# Binder variants against a penicillinase repressor

The target was the penicillinase repressor from Lachnospiraceae bacterium.

Target sequence: MCKKKKPLSKTEFEFMEFIWKHPTGIQSGEIFKHFSQARSTQSNILKNIVAKGFLTVQQKGLHFLYIPNITKEEYQKMFSEQRVGKLEKLILSFFQQKKLSEDEISRLQDFLEDLKNE

Starting binder sequence: NRRARRIISAGLATLRRFRKVERGEEVEETEEAEENAEEFAEFLREILEEGPEPKSSEEFIEIMKERIRRLIAQ

Predicted starting complex, target first:
Amino acid sequence: MCKKKKPLSKTEFEFMEFIWKHPTGIQSGEIFKHFSQARSTQSNILKNIVAKGFLTVQQKGLHFLYIPNITKEEYQKMFSEQRVGKLEKLILSFFQQKKLSEDEISRLQDFLEDLKNE
Amino acid sequence: NRRARRIISAGLATLRRFRKVERGEEVEETEEAEENAEEFAEFLREILEEGPEPKSSEEFIEIMKERIRRLIAQ
Repeated sequence: MCKKKKPLSKTEFEFMEFIWKHPTGIQSGEIFKHFSQARSTQSNILKNIVAKGFLTVQQKGLHFLYIPNITKEEYQKMFSEQRVGKLEKLILSFFQQKKLSEDEISRLQDFLEDLKNE
Repeated sequence: NRRARRIISAGLATLRRFRKVERGEEVEETEEAEENAEEFAEFLREILEEGPEPKSSEEFIEIMKERIRRLIAQ
């Protein structure tokens, strides 16, 4: 039975962005040096990502090696196809058809916020 | 103008959710989010049906802005 994968939280995504820079794997110590959270907090974050199916952990000698299961591009594609509601897919299609950048979307948001406050 | 206010509110909510999805962040599927997306999608569909196809993203954004301003003025 095909499992529905949960998306990464904001913090989990930040960890994966760093880990994706090392597609063949990265040792836990390198991850712990990069991020500021307590080591136990970082371990829990990594455990959650592994549980979500986006990382594999392997014991390599005395250390753990974390290997991404999919690329960043594959992850983002999975959620555009798997998670987004039907109507949100329509809006995504409109914006992709017109090639709106994130900066353009942000400016549109600013415009709408200005109108809301008027 | 009630429709203009609904489009503005729905558009903001939908764009915030859209940016989260683009980043790969968690979003909740709720009935409210779907209603907001439907309202905003209908507005976008009307723009594309009522006029010539926009030639660029800048033109599309300007058309959206003009349409919203026009609705407010009604």

All structures and binding outcomes here were predicted in silico, not measured.

## E25L

In predicted binding, the E25L variant paralleled the starting sequence, which remained the working design. The change replaced an acidic loop residue with a hydrophobic one, but neither binder could be placed reliably on the target, leaving no contacts to compare.

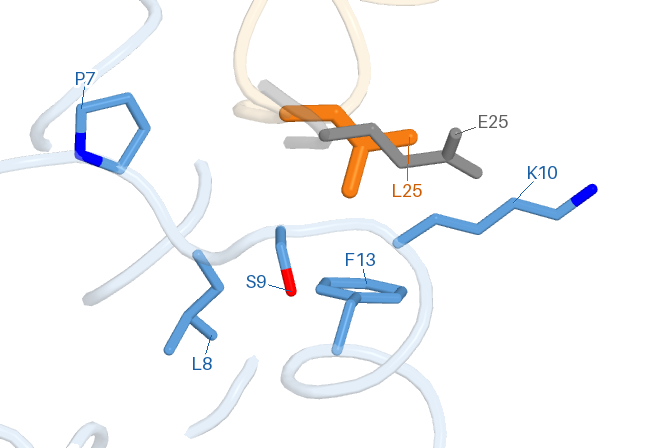
E25L near target P7, L8, S9, K10 and F13, with the old side chain gray, the new one orange and target residues blue. Only one of the repeated predictions is pictured each time, with dashes for its possible hydrogen bonds; a bond that most other predictions lack is treated as absent in the text.

## E26F and E53Q

E26F with E53Q was logged as about equivalent to the working design in modelled binding. Trading these loop charges for an aromatic ring and a neutral amide left the binder's placement uncertain. Neither change was kept.

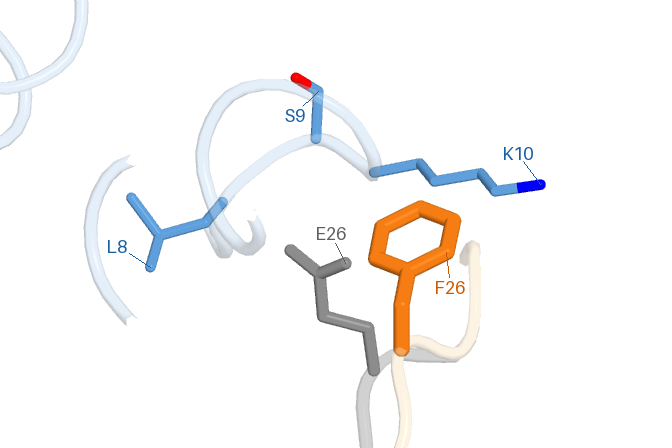
E26F near target L8, S9 and K10, with the old binder laid onto the new pose.

## E58K

With E58K, the predicted hold on the target was neither tighter nor looser. Reversing this charge in helix 3 produced no well-defined complex, and the working design stayed as it was.

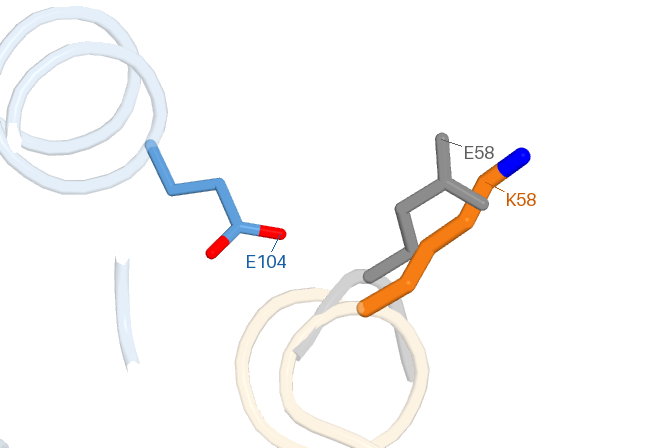
E58K shown with target E104.

## F18L and E26P

The variant with F18L and E26P far outperformed the working design in predicted binding, and replaced it. The binder now had a defined position. L18, in helix 1, packed against target E88, I91 and L92, while P26 in the following loop only grazed target P7 and Q82.

Leucine may have fitted this largely aliphatic patch better than a rigid aromatic ring, and proline may have restrained the loop. Because the changes came together, their contributions could not be separated.

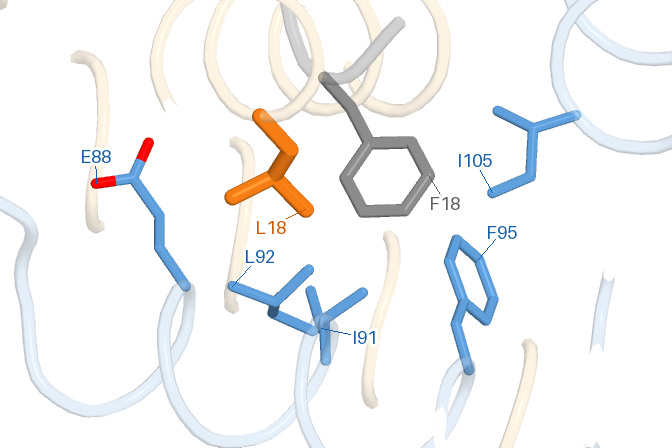
F18L shown with target E88, I91, L92, F95 and I105.

## I8V, R17L and S57Q

I8V, R17L and S57Q together came out far worse than the working design in computed binding, and were dropped. Before the changes, binder I8 had rested against target L112, L115 and K116, and R17 had formed a salt bridge with target E88. In helix 3, S57 had contacted target L100 and hydrogen-bonded to E104.

The variant had no reliable placement. A shorter hydrophobic side chain, a missing positive charge or a larger amide could each have contributed.

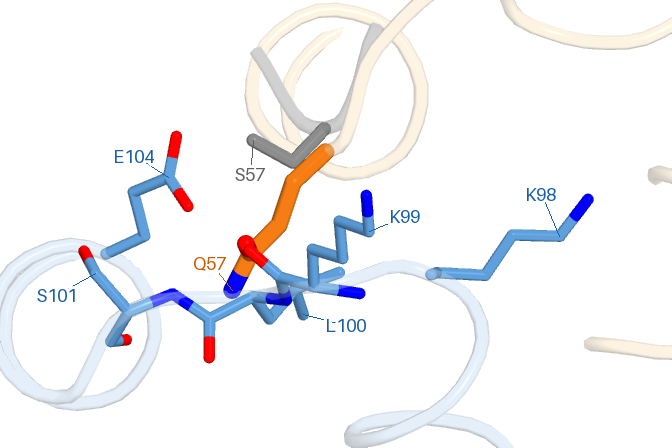
S57Q near target K98, K99, L100, S101 and E104, with the variant laid onto the earlier design's pose.

## L12V, P26E and I72A

L12V, P26E and I72A loosened the predicted hold and were not kept. In helix 1, L12 had reached target Q109, L112, E113 and K116, whereas V12 reached only L112 and E113. In helix 3, A72 lost the contact I72 had made with target L115. The restored E26 lay against target P7.

Other contacts shifted too: binder R19 gained a hydrogen bond to target S106, while backbone hydrogen bonds involving target Y75 and R83 disappeared. Reduced hydrophobic packing was a plausible cost. The complex stayed defined without P26, suggesting that proline was not essential for docking.

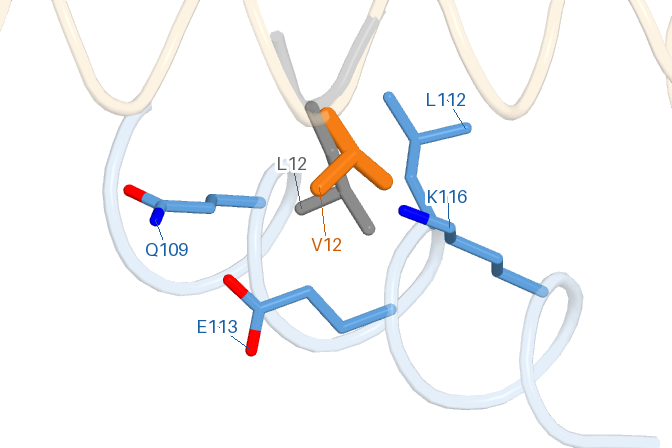
L12V shown with target Q109, L112, E113 and K116.

## V21I

The V21I variant underperformed the working design in predicted binding, so valine stayed. V21, in helix 1, had touched target Q82, but I21 found no lasting partner. Binder R23 also lost its contacts with target K10 and Y75, and binder E34 left target G85. The extra methyl group may have shifted how this end of the helix sat.

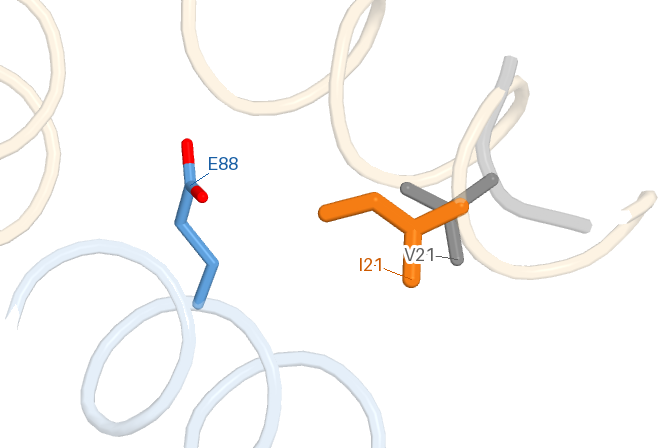
V21I shown with target E88, with the old binder laid onto the new pose.

## E53Q, S57G and K65Q

E53Q, S57G and K65Q were logged as worse than the working design in modelled binding, and set aside. The salt bridge from binder loop residue E53 to target K98 became a hydrogen bond. G57, lacking serine's hydroxyl, lost the hydrogen bond to target E104 and only brushed K98, L100 and E104. In helix 3, Q65 still lay against target F111, as K65 had.

Weaker polar anchoring was one likely explanation, although binder R19 also lost its packing against target I105 and S106.

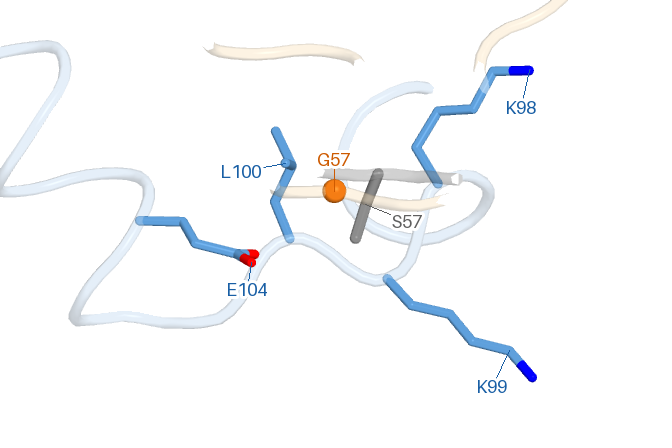
S57G shown with target K98, K99, L100 and E104.

## R19Y

R19Y made the predicted hold looser and was discarded. From helix 1, R19 had stretched along target I105 and S106 and hydrogen-bonded to Q109. Y19 made only glancing contact with Q109, and the backbone hydrogen bond between binder E29 and target R83 was also lost. This partly polar surface seemed to suit a flexible hydrogen-bond donor better than a stiff ring.

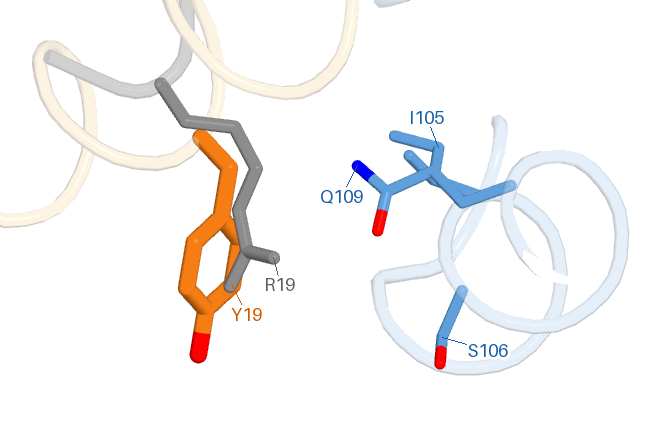
R19Y shown with target I105, S106 and Q109.

## I61Y

Predicted binding of the I61Y variant fell far below that of the working design, and the change was rejected. I61, in helix 3, had nestled against target L100 and E104. With tyrosine, no dependable complex emerged, possibly because the longer, polar-tipped side chain could not fit where the two proteins met.

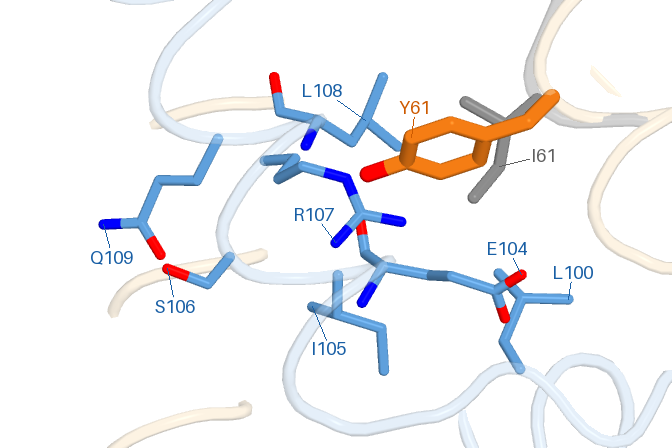
I61Y near target L100 and E104 through Q109, with the variant laid onto the earlier design's pose.

## E53D and S57R

E53D with S57R registered as far worse in computed binding, leaving the working design unchanged. Binder E53 had paired with target K98, and S57 with target E104, but the variant could not be positioned with confidence. Aspartate kept the charge with less reach, while arginine added bulk and positive charge near target lysines.

Variants carrying glutamine, glycine or arginine at position 57 had all fared worse. That suggested a preference for a small hydroxyl side chain, though none tested the position alone.

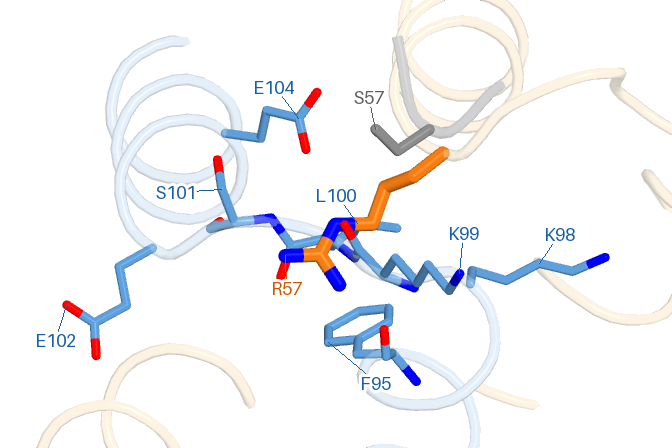
S57R near target F95, K98 through E102 and E104, with the variant laid onto the earlier design's pose.

## A37Y

With A37Y, the expected hold on the target was far looser, and alanine was retained. A37, in helix 2, had sat against target L87 and E88. An alanine contact implies a close approach, so tyrosine probably had too little room, consistent with the loss of a defined binding mode.

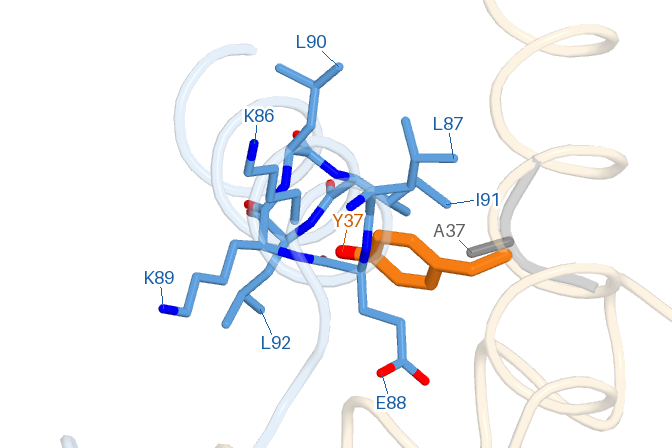
A37Y near target K86 through L92, with the variant laid onto the earlier design's pose.

## L15Y, E22S and A33Y

The variant with L15Y, E22S and A33Y greatly underperformed the working design in predicted binding and was dropped. In helix 1, L15 had packed against target F95, L108 and Q109, and E22 had sat near the like charge of target E102. A33, in helix 2, had skimmed target E88.

The variant's placement was unresolved. Crowding by tyrosine, particularly at position 15, may have outweighed any relief of charge repulsion, but no single change could be blamed.

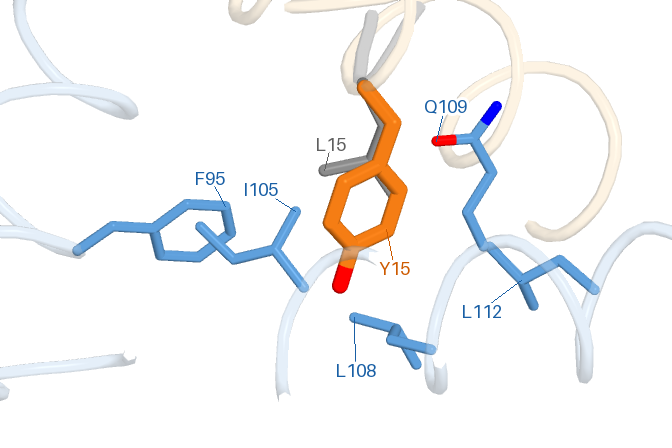
L15Y near target F95, I105, L108, Q109 and L112, with the variant laid onto the earlier design's pose.

## V27Y and K65V

V27Y with K65V was logged as far worse than the working design in modelled binding, and neither was kept. Binder loop residue V27 had lightly touched target Q82, R83 and V84, while K65 had leaned on target F111. The variant gave no trustworthy contacts to explain the drop. Valine's short reach and lower helix propensity might have mattered, as might the added bulk in the loop.

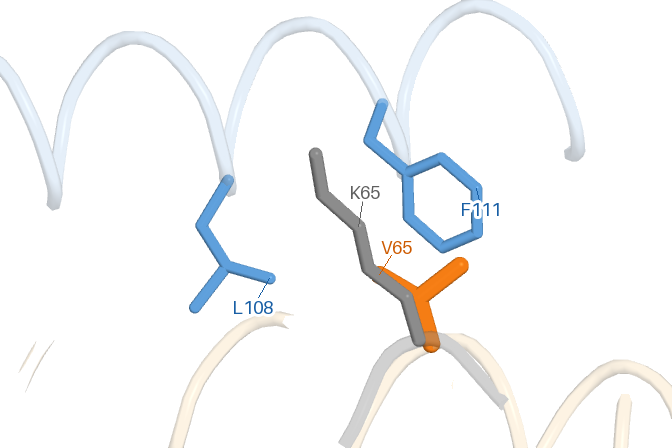
K65V near target L108 and F111, with the variant laid onto the earlier design's pose.

## F60L

F60L tightened the predicted hold and entered the working design. In helix 3, F60 had contacted only target F94, whereas L60 packed against F94, F95 and K98. Binder P54 gained a backbone hydrogen bond to target K98, and R19 gained packing against target Q109, although binder V21 lost target Q82 and E29 lost its hydrogen bond to target R83.

The smaller, branched side chain apparently let this part of the binder settle more closely against the target's aromatic rings.

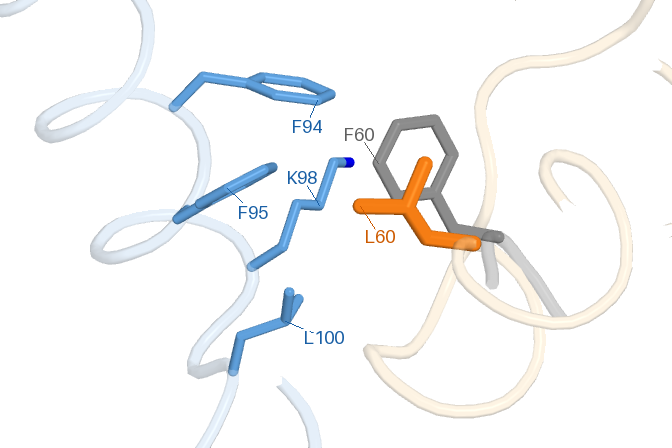
F60L near target F94, F95, K98 and L100, with the old binder laid onto the new pose.

## R19K, E22M and I68A

The variant with R19K, E22M and I68A outperformed the working design in predicted binding and was carried forward. K19 gave up the salt bridge R19 had by then formed with target E102, but packed against E102, I105 and Q109 and hydrogen-bonded to both S106 and Q109. M22 lost E22's hydrogen bond to target Q96, kept the contact with L92, and added E102 and I105. In helix 3, A68 grazed target L112 and L115, where I68 had also made only light contact.

Nearby, binder L15 gained target I105 and L18 gained target F95, while losses included the salt bridge from binder R16 to target E113. More continuous hydrophobic packing along helix 1, with less negative charge near target E102, plausibly explained the gain, though no change was isolated.

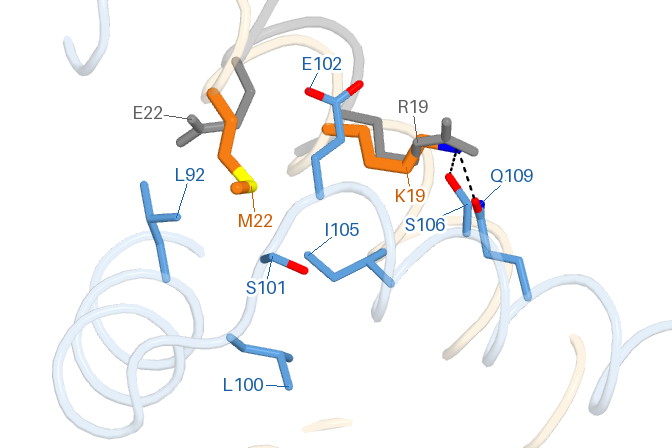
R19K and E22M shown with target L92, L100, S101, E102, I105, S106 and Q109.

## The final design

The best design overall carried F18L, R19K, E22M, E26P, F60L and I68A. It had a confidently modelled interface and far better predicted binding than the start.

Final binder sequence: NRRARRIISAGLATLRRLKKVMRGEPVEETEEAEENAEEFAEFLREILEEGPEPKSSEELIEIMKERARRLIAQ

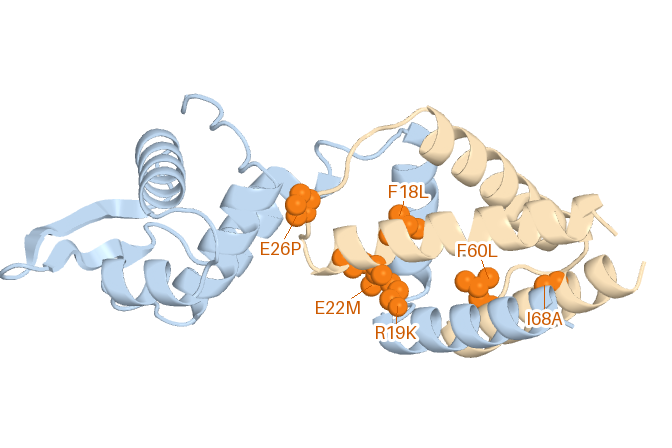
The whole final complex, with the target pale blue, the binder pale orange and side chains that differ from the start as orange spheres.

## What the predictions favored

The predictions favored aliphatic side chains against the target's hydrophobic helical faces. On binder helix 1, L15, L18 and M22 covered target I91, L92, F95, I105 and L108, while I8 and L12 extended the packing to target L112. On helix 3, L60 met target F94 and F95, I61 met target L100, and I72 met target L115. Helix 2 approached target L87 with a small residue, A37.

Around this core, the favored design paired binder R17, R23 and E53 with target E88, E102 and K98, respectively. It kept a small hydrogen-bonding residue at 57 for target E104, a flexible donor at 19 for target S106 and Q109, and a long side chain at 65 against target F111. Several of these preferences rested on combined changes and remained tentative.

The predictions mainly disfavored extra bulk at close contacts: tyrosine at 37 or 61 was very costly, and tyrosine at 19 or isoleucine at 21 also hurt. Variants that shortened L12 and I72 together, or disturbed E53 and S57, were likewise predicted to bind less well.